# Editing an antibody against a Caulobacterales toxin

The starting design is an antibody Fv that sits mainly against the helices of a toxin from Caulobacterales. All structures and binding outcomes here are computed, and none was measured in an experiment.

Target: MKAYRLSHKARRDLDDIWDYSRGLWGARRGASYLHDIRTAIELVAERPSIGAVLEDLPAYRRRSVGSHMILYRLQDGVIMIVRVLHQNMDAARALSEH

Starting design: VH: EVQLVQSGAEVKKPGESLKISCKGSGYTLTDRYIGWVRQMPGKGLEWMGDINTNTSQTYYSEKFKVQVTISADKSISTAYLQWSSLKASDTAMYYCARLTPFIIFGDNYWGQGTLVTVSS VL: DIVMTQTPLSLSVTPGQPASISCRSSQSLLEKYRFLLPHWYLQKPGQSPQLLIYEVSKRAEGVPDRFSGSGSGTDFTLKISRVEAEDVGVYYCMQFFKDPFTFGQGTKVEIK

Modelled complex:
């Protein structure tokens, strides 16, 4: 039933996005934005090819949603959501951090 | 599996201060978003507020905003609930929990509770 | 603040019979966002609360299919098709639609 997994860092990314969005726009609009992100995550899990391959890290793909990008890869036969980062962040650098 | 572990039961007198804690157990500190819930003896659940333990961004129920302080130590992913001067009416069970609107498998869990008894 | 009103506050049920718990919000919660729809928690005697139903009708991991949720707008319902001894406890609905987050008063379910 579960089509994907979230890394520990991705879970923390989502918590931080929630806190930021809730603080900026309130719970209702913040939750709407998180819903959009969850919908995008579910879509990439179902159709992984819709994300662009990262040129420097070809095992990874990225997909934009709102002001963020979902970074993911296939791991152990399951789509792993590795990070959910603001679109202005350097994906390759973030993925190379320990 | 990640669990929330709370500090032990407390017996206090009116006017004393108290700080109770809630920490993720396990090998990784993955959850930053921690809420606090009060349950007075024989009563229902009341959301008190929550905190992101990394940023210290905090929300309070208006009822509790002046009664308690919610804080965190991000270096150990621990949230705290603190009173500067306890009242008998603070006698209750206090839970920490991951209470978020978005639920992902395995993402919702509660601490075991901390019983606080305030009596003369 | 959004007030969540549960009825009944207490239920005494013959084993194997159905139970139904209502939760009514003081404001409509039916927006486009399922995250905002009420969750249901069960607190068994002497235990911490546990998630039972989320987003109105989705069962949490390990929850038996005798539990079901439904509703929209202001009116939400939790049903237990056949109450068993381990279902005893206090059931709470909770809204995340608007700060401050709020629980219903709770419905105590007992075996008759």
């Amino acid at each position: 039933m579960k089509a994907y997994r979230l890394s520990h860092k991705a879970r923390r990314d989502l918590d931080d996005i929630w806190d930021y969005s809730r603080g900026l726009w309130g719970a209702r609009r913040g939750a709407s934005y998180l819903h959009d992100i969850r919908t995008a995550i579910e879509l990439v899990a179902e159709r992984p090819s819709i994300g662009a391959v990262l040129e420097d890290l070809p095992a990874y793909r990225r997909r934009s949603v709102g002001s963020h990008m979902i970074l993911y890869r296939l791991q152990d036969g399951v789509i792993m959501i590795v990070r959910v980062l603001h679109q202005n962040m350097d994906a390759a650098r973030a993925l190379s951090e320990h | 599996e990640v669990q929330l572990v709370q500090s032990g039961a407390e017996v206090k007198k009116p006017g004393e201060s108290l700080k109770i804690s809630c920490k993720g157990s396990g090998y990784t500190l993955t959850d930053r978003y921690i809420g606090w819930v009060r349950q007075m003896p024989g009563k229902g659940l009341e959301w008190m507020g929550d905190i992101n333990t990394n940023t210290s961004q905090t929300y309070y129920s208006e009822k509790f905003k002046v009664q308690v302080t919610i804080s965190a130590d991000k270096s150990i992913s621990t949230a705290y609930l603190q009173w500067s001067s306890l009242k008998a009416s603070d006698t209750a069970m206090y839970y920490c929990a991951r209470l978020t609107p978005f639920i992902i498998f395995g993402d919702n869990y509660w601490g075991q509770g901390t019983l606080v008894t305030v009596s003369s | 603040d959004i007030v969540m009103t549960q009825t009944p506050l207490s239920l005494s049920v013959t084993p194997g019979q159905p139970a139904s718990i209502s939760c009514r919000s003081s404001q409509s919660l039916l927006e486009k966002y399922r995250f905002l729809l009420p969750h249901w928690y069960l607190q068994k005697p002497g235990q911490s609360p546990q998630l039972l139903i989320y987003e109105v009708s989705k069962r949490a991991e390990g929850v038996p299919d005798r539990f079901s949720g439904s509703g929209s707008g202001t009116d939400f319902t939790l049903k237990i098709s056949r109450v068993e001894a381990e279902d005893v406890g206090v059931y709470y609905c909770m809204q995340f639609f608007k700060d401050p987050f709020t629980f219903g008063q709770g419905t105590k379910v007992e075996i008759k």

H: and L: mark the antibody's heavy and light chains, and target residues have no prefix. Numbering is sequential along each chain.

H:D50 and L:D99 form salt bridges with R22, while H:Y33, H:P101 and H:F102 rest against W18. Further salt bridges join H:R32 to D16, H:R98 to D15 and H:D107 to R11. Each round edits the best design so far, and only improvements carry forward.

1. What does H:T28A + H:L29I + H:N52E do? Predicted affinity is lower. Of the original residues, only H:N52 has steady contacts, hydrogen bonding to D16 and D19. Glutamate may repel these acids, though the variant cannot be placed reliably.

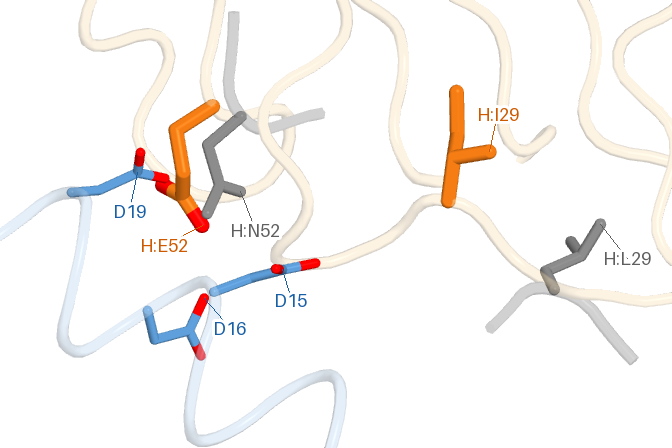
H:N52E and H:L29I are overlaid on the earlier pose with D15, D16 and D19, showing old side chains in gray, new in orange and target residues in blue. In every panel, a dashed line is a polar contact in that particular model; some don't hold up in repeat predictions, and the text doesn't count them.

2. How does H:F102N + L:F35Y fare? Predicted binding is reduced. H:F102 lies against L14, W18 and L34, and L:F35 against A31, L34, H35 and R38. Added polarity may suit this partly hydrophobic surface poorly, but the new pose is uncertain.

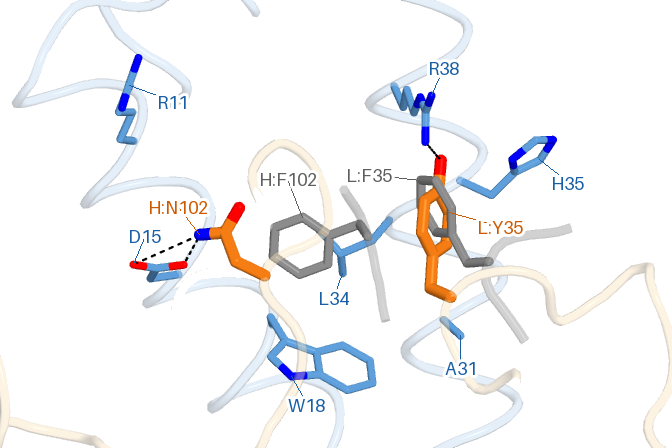
L:F35Y and H:F102N appear with W18, A31, L34, H35 and R38.

3. What follows from H:D31S + H:Q57D + L:D99G? The predicted effect is strongly negative. The two heavy-chain residues only graze the target beforehand, whereas L:D99 pairs with R22. Losing that charge is a plausible cause, with no dependable pose to confirm it.

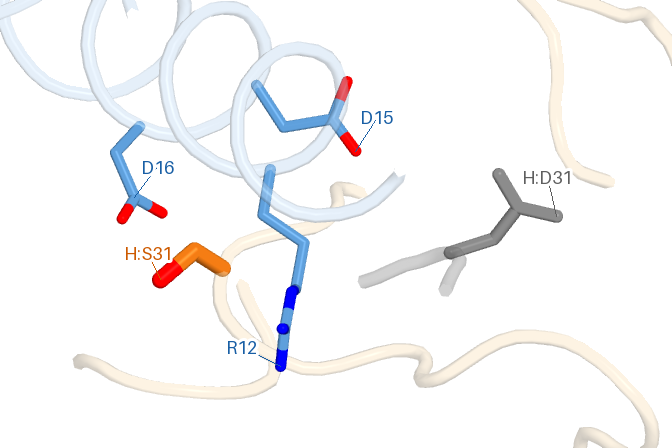
H:D31S is overlaid on the earlier pose near R12, D15 and D16.

4. What about H:Y33L + H:D50Y? Predicted affinity is much lower. H:Y33 touches W18 and hydrogen bonds to R22, which also pairs with H:D50. The new geometry is unclear, but leucine lacks the hydroxyl and tyrosine lacks the charge for those R22 bonds.

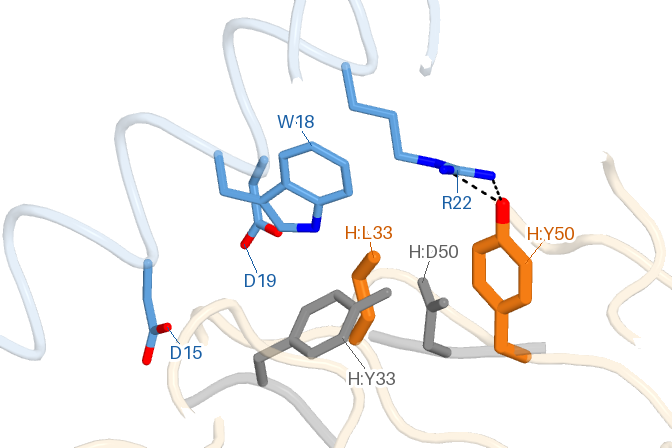
H:Y33L and H:D50Y are shown with D15, W18, D19 and R22.

5. How does H:N54R + H:P101L + L:L36M compare? By the model, it is less likely to bind. The original residues brush D16, rest on W18 and meet A31, respectively. Longer side chains might crowd these sites, though their placement is unresolved.

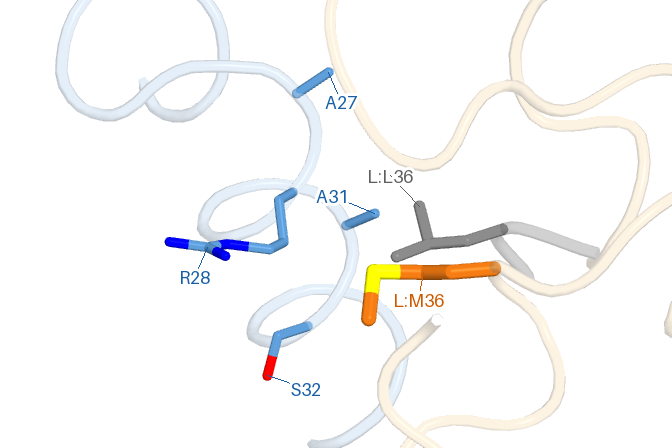
L:L36M appears with A27, R28, A31 and S32.

6. What does H:D31I + H:F102I + H:D107E do? Predicted binding is improved, and all three edits carry forward. H:E107 keeps the R11 salt bridge, H:I31 makes no steady contact, and H:I102 gives up the ring's hydrophobic contacts. Nearby, H:T100 gains packing against W18 and H:P101 against L14, while H:R98 bonds to R11's backbone. This resettling of the loop may outweigh the losses, which include H:N52's hydrogen bond to D19.

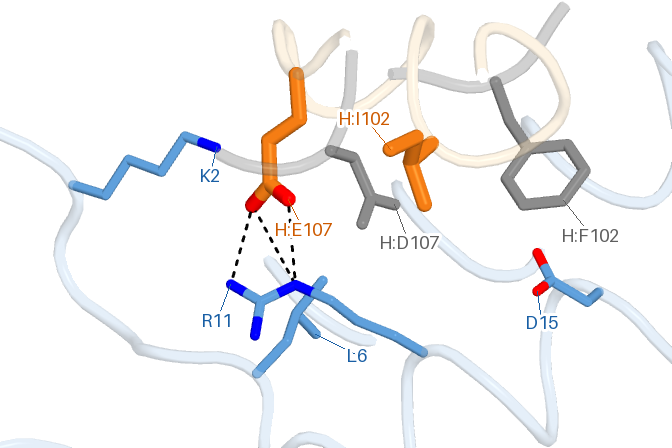
H:F102I and H:D107E are superimposed in the new pose with K2, L6, R11 and D15.

7. What comes of H:Q57D + H:I104R + L:D99G? Predicted binding is sharply reduced. H:Q57 lies against D19, and H:I104 touches L34 and bonds through its backbone to R38. No reliable pose emerges, but both replacements could bring like charges together, and glycine removes an R22 salt bridge.

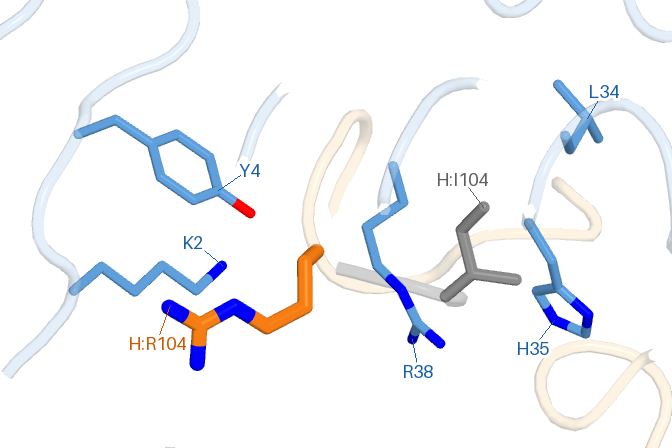
H:I104R is overlaid on the earlier pose near K2, Y4, L34, H35 and R38.

8. How does H:Y59T + L:D99Q fare? Predicted affinity is far lower. Threonine loses tyrosine's bond to the G23 backbone and only skims R22, while glutamine loses the salt bridge. H:Y33 and H:D50 also lose their R22 bonds, suggesting that these contacts support one another.

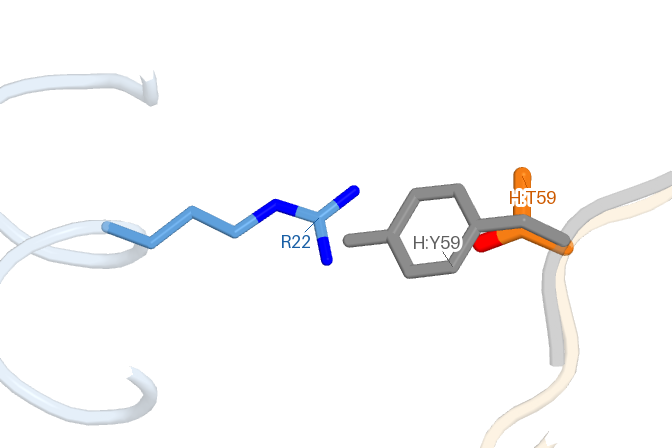
H:Y59T is superimposed in the new pose beside R22.

9. What about H:D50S + H:I104R + L:F101I? The model finds it much less likely to bind. The edits remove an acid paired with R22 and a ring touching W18 and R22, and may put positive charge near R38. With the pose uncertain, any of these could contribute.

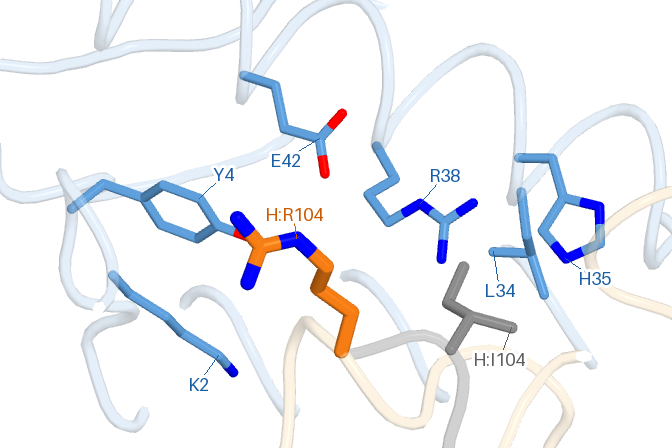
H:I104R is overlaid on the earlier pose with L34, H35, R38 and E42.

10. What follows from H:I31S + L:F35Y + L:D99G? The predicted effect is strongly negative. Beforehand, H:I31 has no steady contact and L:F35 only brushes H35. That points tentatively to the lost R22 salt bridge, although the variant's position is unclear.

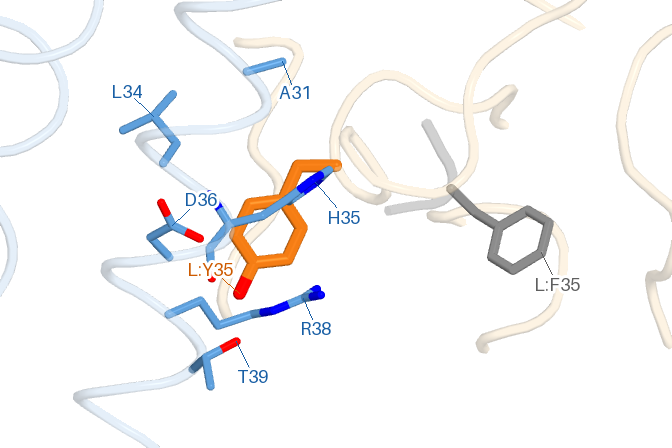
L:F35Y is overlaid on the earlier pose near A31, L34, H35 and R38.

11. How does H:R32S + H:T100P + H:F105S compare? Predicted binding is greatly reduced. H:R32's salt bridge to D16 disappears, as do H:T100's hydrogen bond to W18 and H:F105's packing against Y4, L6, L14, R38 and I41. The pose shifts, perhaps because several supports go at once.

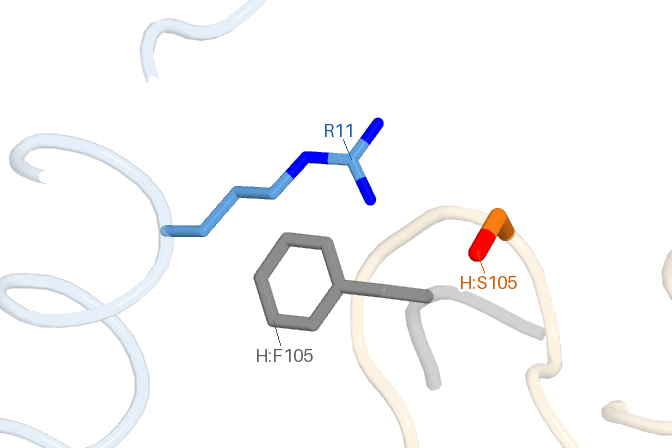
H:F105S is superimposed in the new pose beside R11.

12. What comes of L:E31D + L:F35Y? Predicted affinity is higher, so both edits stay. The shorter aspartate gives up a salt bridge to R28, while tyrosine settles against S32 and H35, where phenylalanine only grazed H35. Closer packing may explain the gain, but L:F35Y also appears in two losing combinations and is never tested alone.

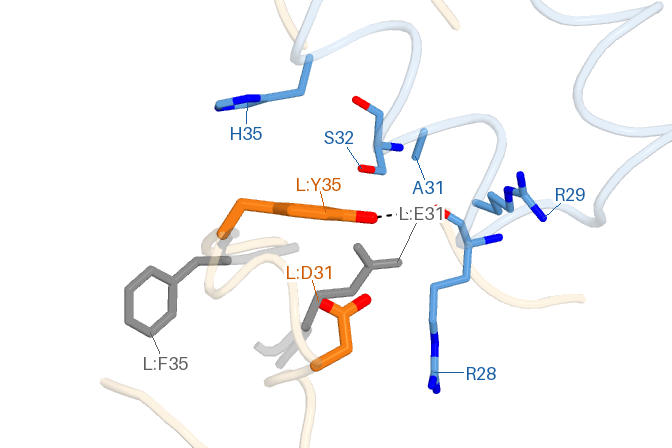
L:F35Y and L:E31D appear with R28, A31, S32 and H35.

13. What does H:L29V + H:Q57D + H:E107Y do? It is far less likely to bind, by the model. H:L29 has no steady contact, but H:E107 forms salt bridges with K2 and R11 that tyrosine cannot make. H:D57 may also repel D19, though no trustworthy pose shows this.

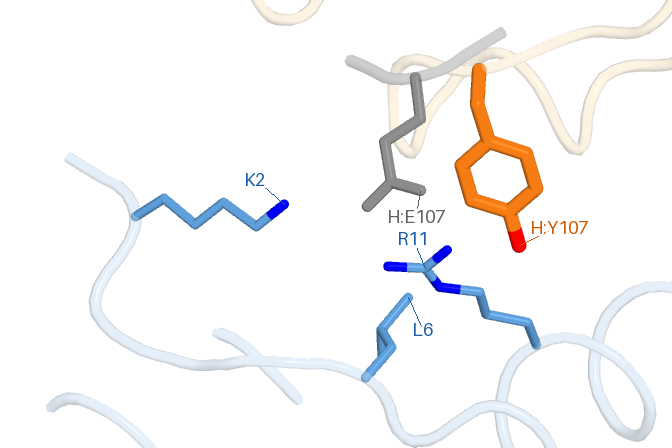
H:E107Y is shown with K2, L6 and R11.

14. How does H:S56G + L:F97L + L:D99G fare? Predicted affinity is much lower. Neither H:S56 nor its replacement makes steady contact, and L:L97 still rests on R28. The clear loss is L:D99's salt bridge to R22, making it the likeliest cause.

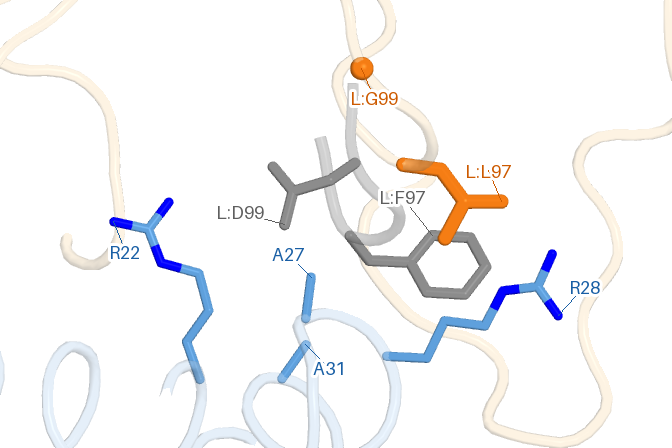
L:F97L and L:D99G appear with R22, A27, R28 and A31.

15. What about H:L29T + H:F105Y? The predicted effect is negative. H:T29 only skims R12. H:Y105 keeps L6 but trades Y4, L14, R38 and I41 for K2 and R11, and neighboring loop contacts rearrange. Its hydroxyl may fit the hydrophobic patch poorly.

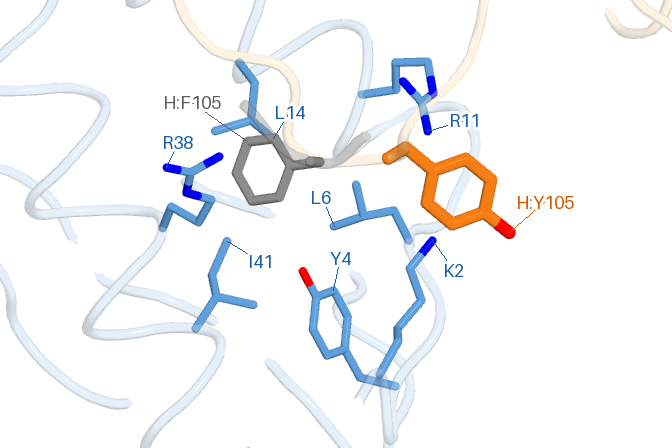
H:F105Y is shown with K2, Y4, L6, R11, L14, R38 and I41.

16. What follows from H:Y33N + L:Y33I + L:F101L? Predicted binding is reduced. H:N33 still contacts D15 but loses W18 and R22, L:I33 loosens against S32, and L:L101 no longer holds R22. The smaller side chains seem unable to match the rings' reach.

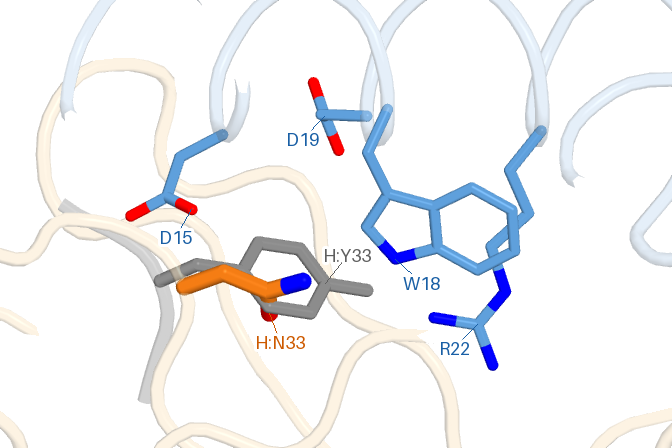
H:Y33N appears with D15, W18, D19 and R22.

17. How does H:I103P + L:Y35S + L:L36I compare? The predicted effect is positive, and all three edits are kept. L:S35 loses contact with S32 and H35, but L:I36 now meets A31 and H35. H:P103 bonds through its backbone to R38, where isoleucine had no steady contact, and H:I102 gains L34 and H35. Proline may shape the loop favorably, although the loop contacts gained in round 6 are lost and no edit is isolated.

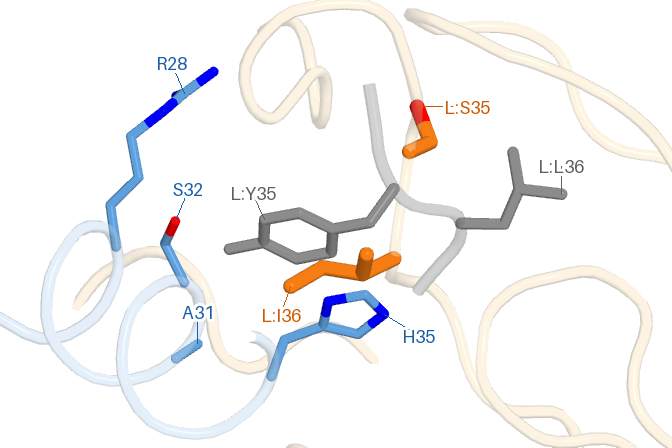
L:L36I and L:Y35S are shown with R28, A31, S32 and H35.

The best design overall accumulates rounds 6, 12 and 17, with serine finally replacing L:F35. Its predicted affinity is far higher than the starting design's, and its interface is modelled with confidence.

Final design: VH: EVQLVQSGAEVKKPGESLKISCKGSGYTLTIRYIGWVRQMPGKGLEWMGDINTNTSQTYYSEKFKVQVTISADKSISTAYLQWSSLKASDTAMYYCARLTPIPIFGENYWGQGTLVTVSS VL: DIVMTQTPLSLSVTPGQPASISCRSSQSLLDKYRSILPHWYLQKPGQSPQLLIYEVSKRAEGVPDRFSGSGSGTDFTLKISRVEAEDVGVYYCMQFFKDPFTFGQGTKVEIK

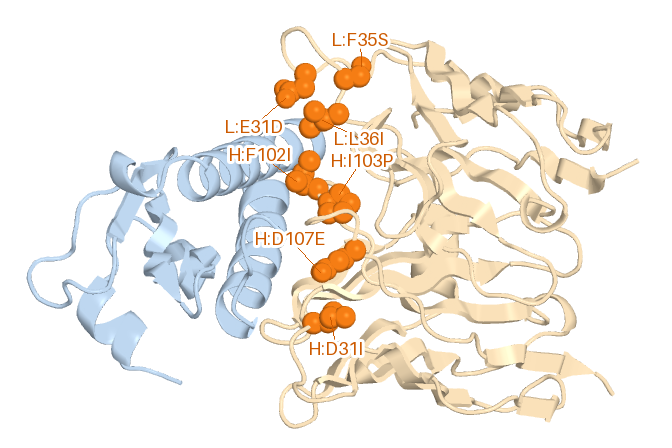
The whole final complex shows the target in pale blue, the binder in pale orange and side chains that differ from the start as orange spheres.

The predictions favor surrounding R22 with acids at H:D50 and L:D99 and aromatic rings at H:Y33, H:Y59 and L:F101, with H:Y33 and L:F101 also covering W18. They also favor matching charges elsewhere: H:R32 and H:R98 face D16 and D15, while H:E107 faces K2 and R11. Nonpolar side chains from H:P101 through H:F105 suit the surface around Y4, L6, L14, A31 and L34, and L:I36 extends the packing along A31 and H35.

Because the edits come in groups, lessons about single positions are inferences. The clearest is to keep L:D99, since every variant without it has much lower predicted affinity. The predictions also argue against acids replacing H:N52 or H:Q57 near D19, arginine replacing H:I104 near R38, more polar replacements for H:F105, and smaller side chains in place of the rings around W18 and R22.